# Nanobody mutations against a DUF4911 domain-containing protein

The target is a bacterial DUF4911 domain-containing protein.

Target sequence: MQVLPEECSVRNYLIDPYQIHYLRFIIEAYPGMAVVSTVDSTLGLVSIAVAPGCESDILQILEAERETLKLSEVDLNS

Starting nanobody, numbered sequentially along the chain: DVQLQESGGGLVQAGGSLRLSCAASGSSISRYVVGWWRQAPGKEREFVARIKSDRPAFLADSVKGRFTISIDSAENTLALQMNRLKPEDTAVYYCFAVRSSVYWGQGTQVTVSS

The two are predicted to dock like this:
């Protein structure tokens, strides 16, 4: 049994605003892995809260979809 | 953090061109993802284009092929070159910057007459 971290990690991205629904669809296909929140629907700014231990899986999914999403990483922490 | 000021808006005939400029102060523009959004009266806000430094720009389908976005790092400015303008492009244009927060200016009016 693996002991997982207690806290979700949060990563922020800009994507094609038209693709926000698609992003939700691909992430929600994996129950309990992550939650997508829309921060600014006009800009396509989203926040992905990733369950402990799921970070590499989420990053692999996002990298496979990078061109479709027009994905750019952002840091919302100063 | 960063302050943004748009300029270059105005009245132009359909088929014409305008170049919008966004001057950044307080921080280097290269630290942000920067771009433009617009809003016409009675319509929802619409993404136009964005760019980060040395990465390829992303433009909305409605403006692709007609608009070009660019950064001048030496002048710390963002530009939007708008060609073959249509009445549908009439809007207030806002530049934005995203890093630790989202920043935007007060907007510049673009009016395209038929």
């Amino acid at each position: 049994m693996q002991v997982l971290p207690e806290e979700c990690s949060v990563r922020n991205y800009l994507i094609d605003p038209y693709q926000i629904h698609y992003l939700r669809f691909i992430i929600e296909a994996y129950p309990g892995m992550a939650v997508v929140s829309t921060v600014d629907s006009t800009l396509g700014l989203v926040s992905i809260a990733v369950a402990p231990g799921c970070e590499s899986d989420i990053l692999q999914i996002l990298e496979a979809e990078r061109e479709t999403l027009k994905l750019s990483e952002v840091d919302l922490n100063s | 953090d960063v302050q943004l000021q748009e300029s270059g808006g105005g009245l132009v005939q359909a088929g014409g061109s305008l170049r919008l400029s966004c001057a950044a102060s307080g921080s280097s523009i290269s630290r942000y993802v920067v771009g433009w959004w617009r809003q016409a009266p009675g319509k929802e806000r619409e993404f136009v284009a964005r760019i980060k430094s040395d990465r390829p720009a992303f433009l909305a389908d409605s403006v692709k092929g007609r608009f070009t976005i660019s950064i001048d790092s030496a002048e710390n400015t963002l530009a939007l070159q708008m060609n073959r303008l249509k009445p549908e492009d009439t809007a207030v244009y806002y530049c934005f910057a995203v890093r630790s927060s989202v920043y935007w200016g007060q907007g510049t009016q673009v009016t395209v007459s038929s």

All structures and binding changes here are predictions, not measurements.

## Design 1: F58L

With F58L, computed binding goes down. In the binder's CDR2, both Phe58 and Leu58 rest against target Asp16 and Lys70. The partners stay the same, so the broader aromatic ring may simply cover them better.

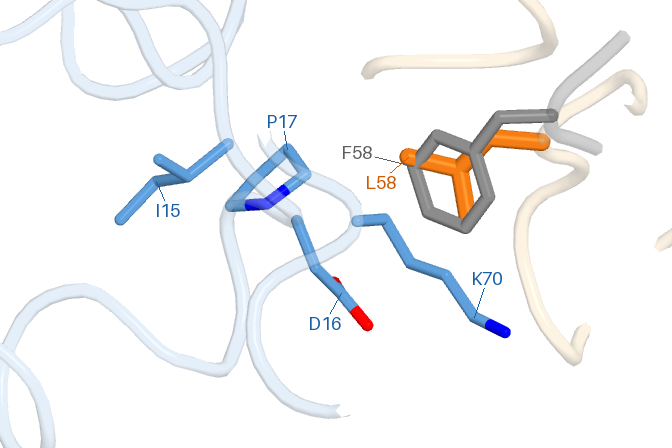
F58L (old side chain gray, new orange) beside target Ile15, Asp16, Pro17 and Lys70 (blue). Dashes in these pictures mark polar contacts in a single prediction; the description keeps to bonds found in a majority of the models.

## Design 2: V33G, R55G, R99D

The combination V33G, R55G and R99D ranks lower. In CDR1, glycine gives up most of Val33's packing against target Leu14. Binder position 55 has no lasting contact either way, while Asp99 in CDR3 brings a negative charge near target Asp75. Lost packing or repulsion could outweigh a new hydrogen bond from binder Arg50 to target Ser72.

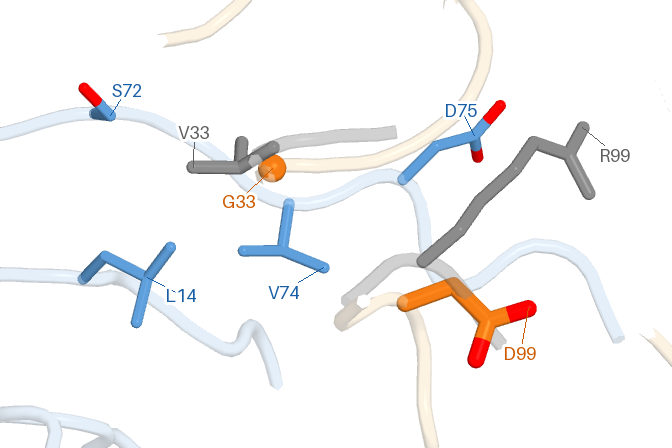
R99D and V33G with target Leu14, Ser72, Val74 and Asp75.

## Design 3: V33I, V98Y, V102Y

Together, V33I, V98Y and V102Y are computed to be favorable, and this becomes the working design. The longer Ile33 keeps target Leu14 and also reaches Leu45 and Leu76. In CDR3, Tyr98 trades target Leu14 and Val74 for Leu43 and Leu45, and Tyr102 hydrogen-bonds to target Asp40, whereas valine only grazed the surface.

The binder shifts: its framework Arg45 loses a salt bridge to target Asp40, while its Arg50 gains hydrogen bonds to the target backbone at Ile15 and Leu43. Fuller burial of the leucines plausibly helps, though no single mutation can take the credit.

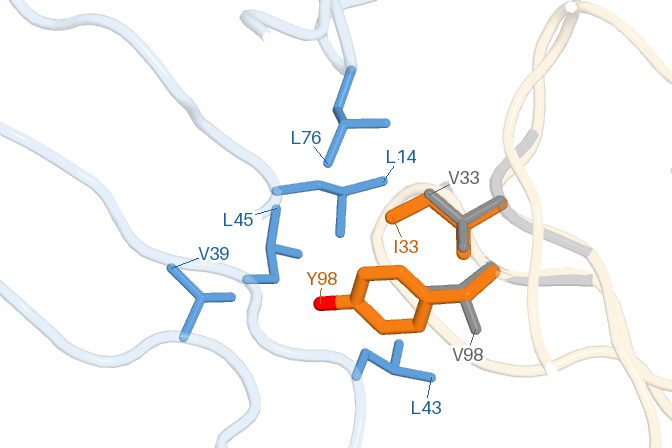
V98Y and V33I near target Leu14, Leu43, Leu45 and Leu76, with the old binder laid onto the new pose.

## Design 4: R50E, R99K

Computed binding drops sharply with R50E and R99K, and the binder cannot be placed reliably. Its CDR2 Arg50 lay against target Leu14 and Leu43 while bonding to the backbone, and its Arg99 bonded to the backbone of target Asp75 and Asn77. Glutamate's side chain cannot donate hydrogen bonds, which makes it the likelier cause.

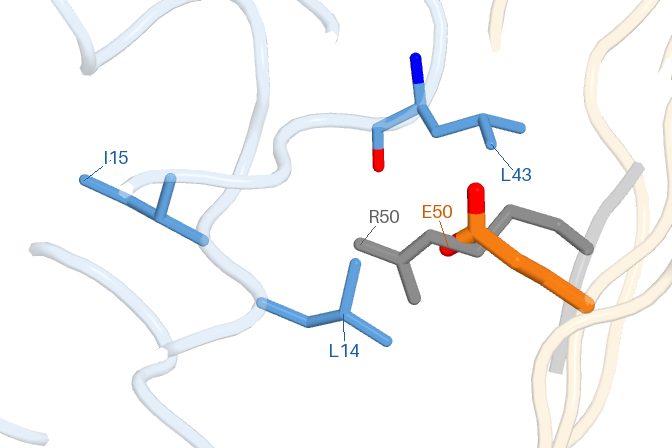
R50E with target Leu14, Ile15 and Leu43.

## Design 5: R50K, Y98D

Pairing R50K with Y98D ranks far lower. No dependable complex emerges, so only the old contacts offer clues. Lysine keeps the charge of binder Arg50 but lacks its flat, branched hydrogen-bonding group, and aspartate would put a charge where binder Tyr98 covered target Leu43 and Leu45.

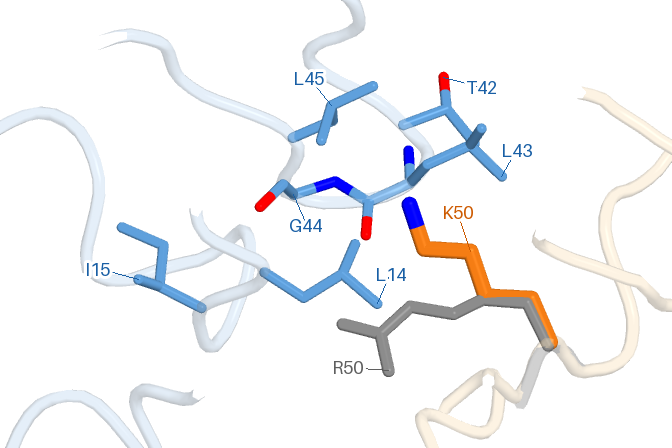
R50K overlaid on the earlier pose, near target Leu14, Ile15 and Leu43.

## Design 6: R55T, Y98V, R99G

R55T, Y98V and R99G are computed to be unfavorable as a set. Binder Val98 returns to target Leu14 and Val74, and the pose moves, pulling binder Ile33 off target Leu45 and Leu76. Replacing the arginines also removes hydrogen bonds to the target backbone at Glu73, Asp75 and Asn77. Restoring binder Arg45's salt bridge apparently does not compensate.

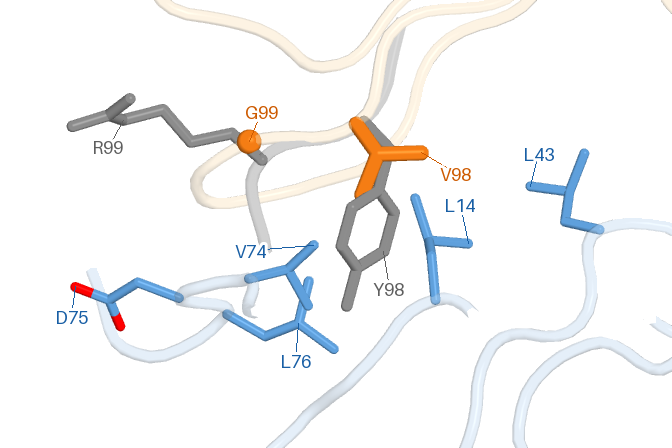
Y98V and R99G near target Leu14, Leu43, Val74 and Leu76, with the old binder laid onto the new pose.

## Design 7: I33V

On its own, I33V sends computed binding far down. Binder Val33 holds target Leu14 but falls short of Leu45 and Leu76. The side chains differ by a single carbon, which suggests that isoleucine's reach into this hydrophobic cluster is central to the working design.

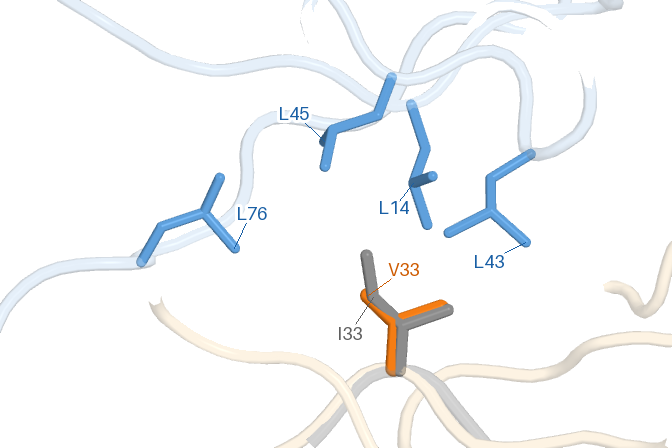
I33V among target Leu14, Leu43, Leu45 and Leu76.

## Design 8: F58I

The F58I design ranks lower. Binder Phe58 sits against target Pro17 in the working design. Isoleucine keeps that contact and adds target Asp16, while binder Asp61 meets target Tyr18. These gains do not explain the decline, though a flat ring may suit proline better.

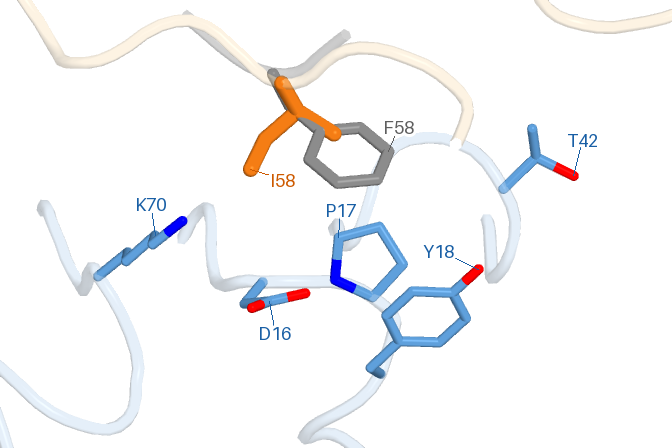
F58I with target Asp16, Pro17 and Tyr18.

## Design 9: I33V, Y102D

Combining I33V and Y102D is computed to be strongly unfavorable, leaving the binding geometry unresolved. Valine at binder position 33 is already costly alone. Aspartate may add to that by replacing Tyr102's hydrogen bond to target Asp40 with a repelling charge.

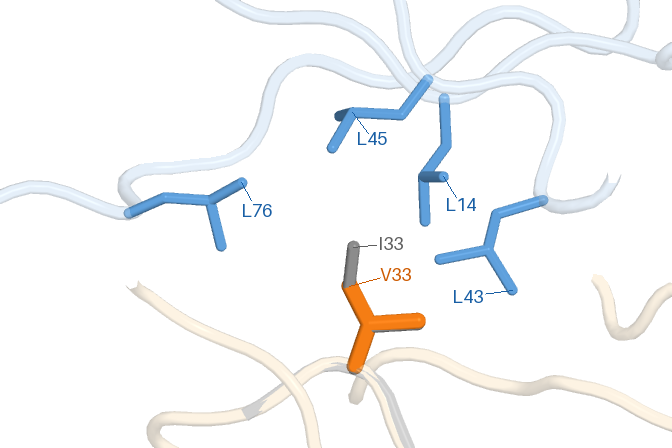
I33V overlaid on the earlier pose, among target Leu14, Leu43, Leu45 and Leu76.

## Design 10: F96L, Y98R, R99Q

With F96L, Y98R and R99Q in CDR3, computed binding falls steeply. Binder positions 96 and 98 still touch target Leu43, but Arg98 loses target Leu45, and Gln99 lacks arginine's bonds to the target backbone. The binder moves, and its Ile33 leaves target Leu76. Poorer coverage of the leucines is a plausible cause.

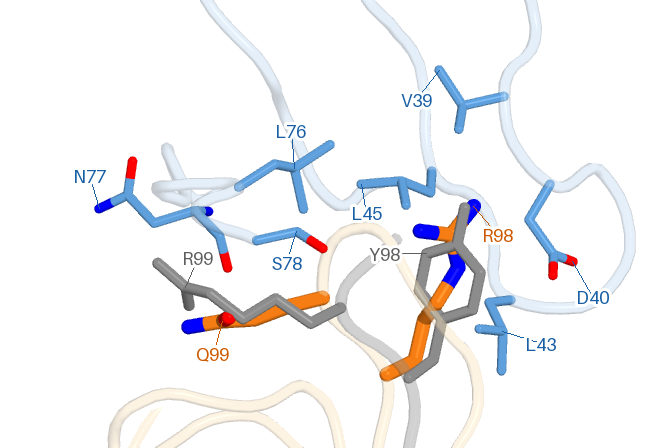
Y98R and R99Q with target Leu43, Leu45, Leu76 and Asn77.

## Design 11: D54G, A57P, Y98V

The design carrying D54G, A57P and Y98V ranks lower. Neither CDR2 position has a persistent contact before or after. As in design 6, binder Val98 switches to target Leu14 and Val74, and binder Ile33 loses target Leu45 and Leu76. The repetition suggests that Tyr98 maintains the pose in which isoleucine reaches them.

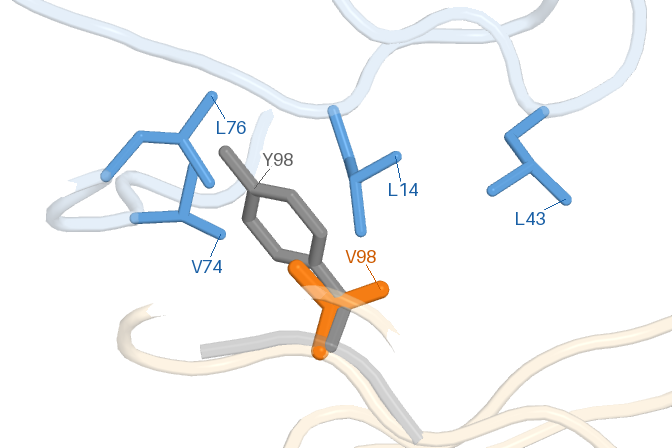
Y98V near target Leu14, Leu43, Val74 and Leu76, with the old binder laid onto the new pose.

## Design 12: R55T

With R55T, computed binding goes up, and the mutation joins the working design. Binder Thr55 stays against target Ser72 but gives up arginine's hydrogen bond to the Glu73 backbone. Nearby, binder Lys52 gains contact with target Leu76, so the shorter side chain may let CDR2 settle more comfortably.

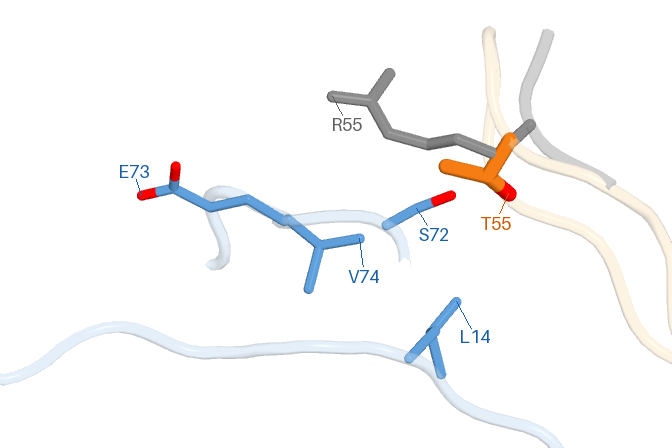
R55T with target Leu14, Ser72, Glu73 and Val74.

## Design 13: R50I, F96D

R50I with F96D ranks far lower and yields no trustworthy placement. Isoleucine cannot reproduce binder Arg50's hydrogen bonds to target Ile15 and Leu43, and aspartate is a poor substitute for the ring that lay against target Leu43. Either could be responsible.

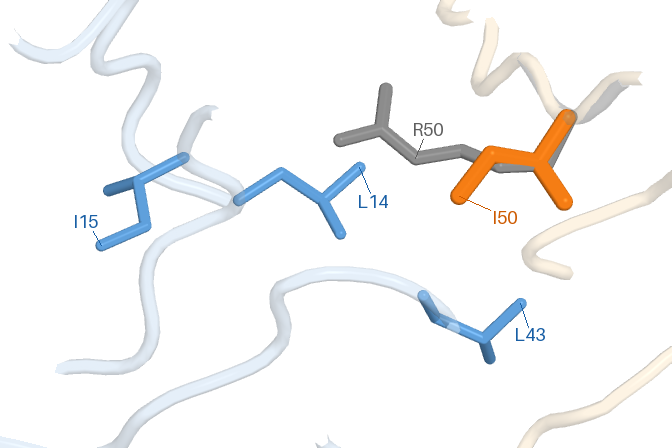
R50I overlaid on the earlier pose, with target Leu14, Ile15 and Leu43.

## Design 14: R99W

R99W is computed to be unfavorable. Like arginine, binder Trp99 lies against target Leu76 and Asn77, and it adds contact with Asp75 and a hydrogen bond to the Leu76 backbone. However, binder Lys52 loses that same leucine, perhaps because the bulky indole disturbs the local fit.

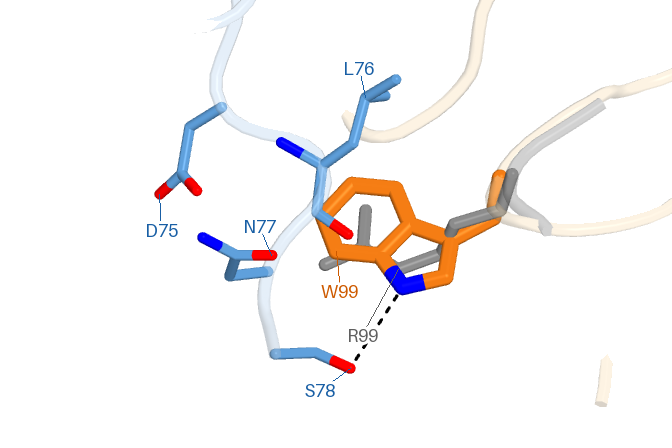
R99W beside target Asp75, Leu76, Asn77 and Ser78.

## Design 15: I33V, F58Y, R99G

Computed binding goes far down with I33V, F58Y and R99G. Binder Tyr58 preserves the contact with target Pro17, but binder Val33 retains only target Leu14. Target Leu76 also loses binder Lys52 and is merely brushed by Gly99. Given design 7, I33V could account for much of the drop.

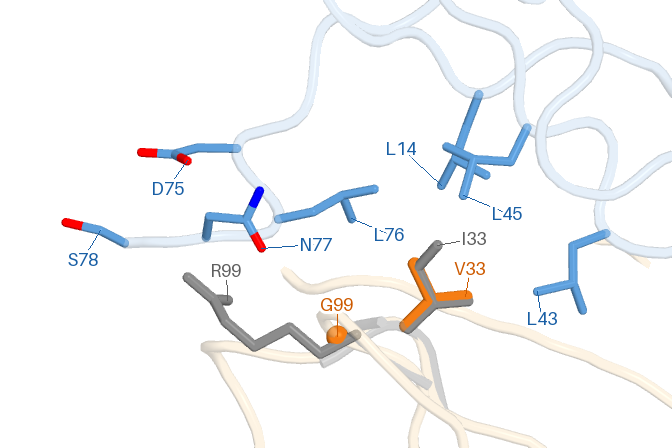
I33V and R99G with target Leu14, Leu45, Leu76 and Asn77.

## Design 16: I33S, F58V

The pair I33S and F58V ranks much lower, and the modelled arrangement is too uncertain to read. Small, polar serine would leave target Leu14, Leu45 and Leu76 poorly covered, while valine removes the ring beside target Pro17.

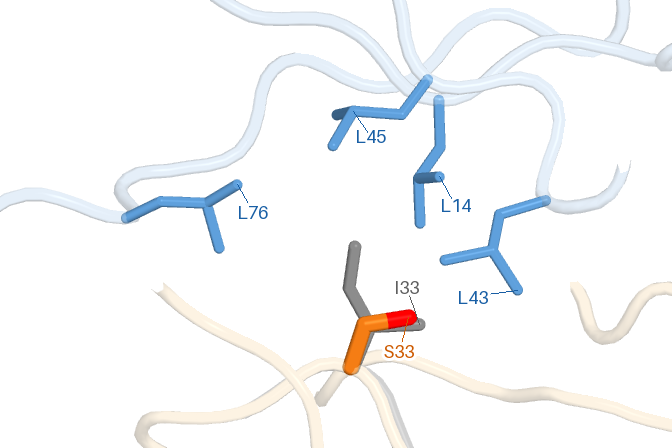
I33S overlaid on the earlier pose, among target Leu14, Leu43, Leu45 and Leu76.

## Design 17: F96S, R99K

F96S and R99K are computed to be favorable, and both enter the working design. Binder Ser96 lets go of target Leu43, but binder Tyr102 now leans on it, which may make the phenylalanine dispensable. Binder Lys99 keeps target Leu76 and exchanges contact with Asn77 for a hydrogen bond to the Ser78 backbone. The two contributions cannot be separated.

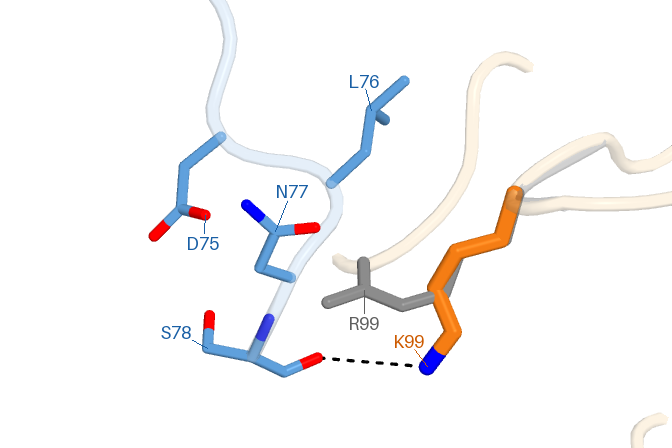
R99K beside target Asp75, Leu76, Asn77 and Ser78.

## Design 18: R31N, K52R

After R31N and K52R, computed binding goes down. In CDR1, Asn31 loses arginine's glancing contact with target Leu76 and Ser78. Binder Arg52 keeps target Val74 but not Leu76. Reduced cover of that leucine may outweigh a new contact between binder Thr55 and target Leu14.

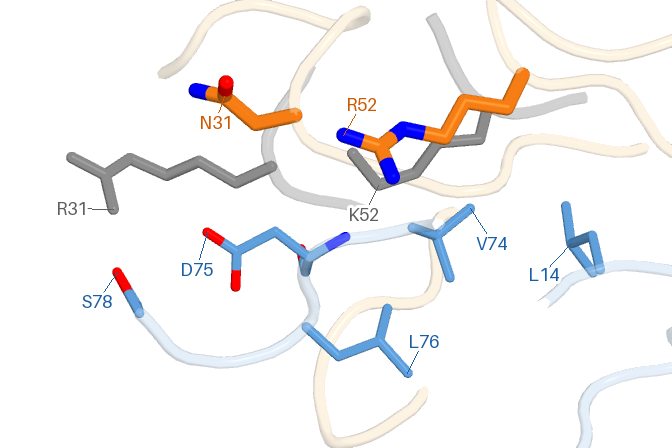
K52R and R31N with target Leu14, Val74, Leu76 and Ser78.

## Design 19: I33F, K99W

I33F plus K99W ranks far lower, with no credible docked structure. Binder Ile33 fitted among target Leu14, Leu43, Leu45 and Leu76, where a rigid ring may be too large. Tryptophan replaces the lysine that bonded to target Ser78, and was already unfavorable at this position in design 14.

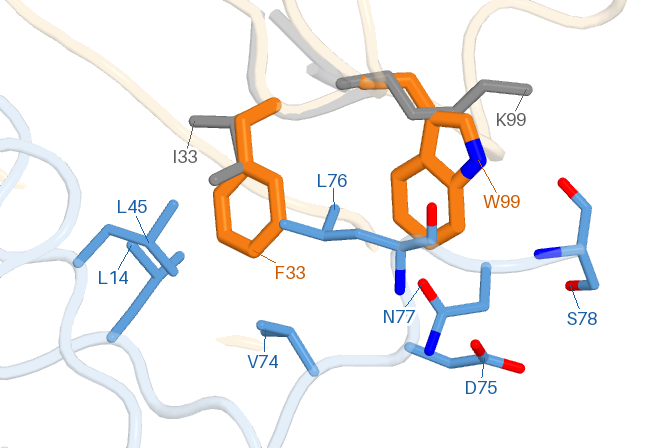
I33F and K99W overlaid on the earlier pose, with target Leu14, Leu45, Leu76 and Ser78.

## Final design and what the target wants

Design 17 is the best overall and ranks far higher than the start, carrying V33I, R55T, F96S, V98Y, R99K and V102Y.

Final sequence: DVQLQESGGGLVQAGGSLRLSCAASGSSISRYIVGWWRQAPGKEREFVARIKSDTPAFLADSVKGRFTISIDSAENTLALQMNRLKPEDTAVYYCSAYKSSYYWGQGTQVTVSS

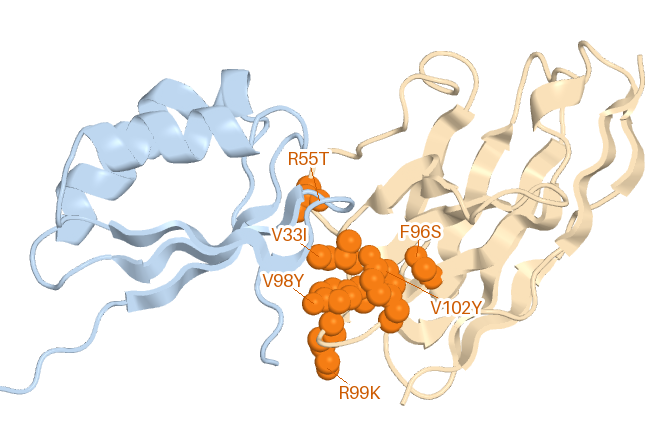
The final complex, with the target pale blue, the binder pale orange and side chains that differ from the start as orange spheres.

The predictions favor a binder that covers the target's hydrophobic patch of Leu14, Leu43, Leu45 and Leu76. Isoleucine at binder position 33 has the clearest support, and aromatic Tyr98 appears to hold the pose that lets it reach across the patch.

Around this core, they favor hydrogen-bond donors that also pack: binder Arg50 to the backbone of target Ile15 and Leu43, binder Tyr102 to target Asp40, and binder Lys99 to the backbone of target Ser78. Evidence for these comes from combined mutations. In CDR2, they prefer compact Thr55 beside target Ser72, aromatic Phe58 on target Pro17 and, less certainly, Lys52 against target Leu76.

The predictions argue against shrinking binder position 33, an aliphatic residue at 58 and tryptophan at 99. Combinations that replace Arg50, put phenylalanine at 33 or introduce charge at 96, 98 or 102 also rank far lower.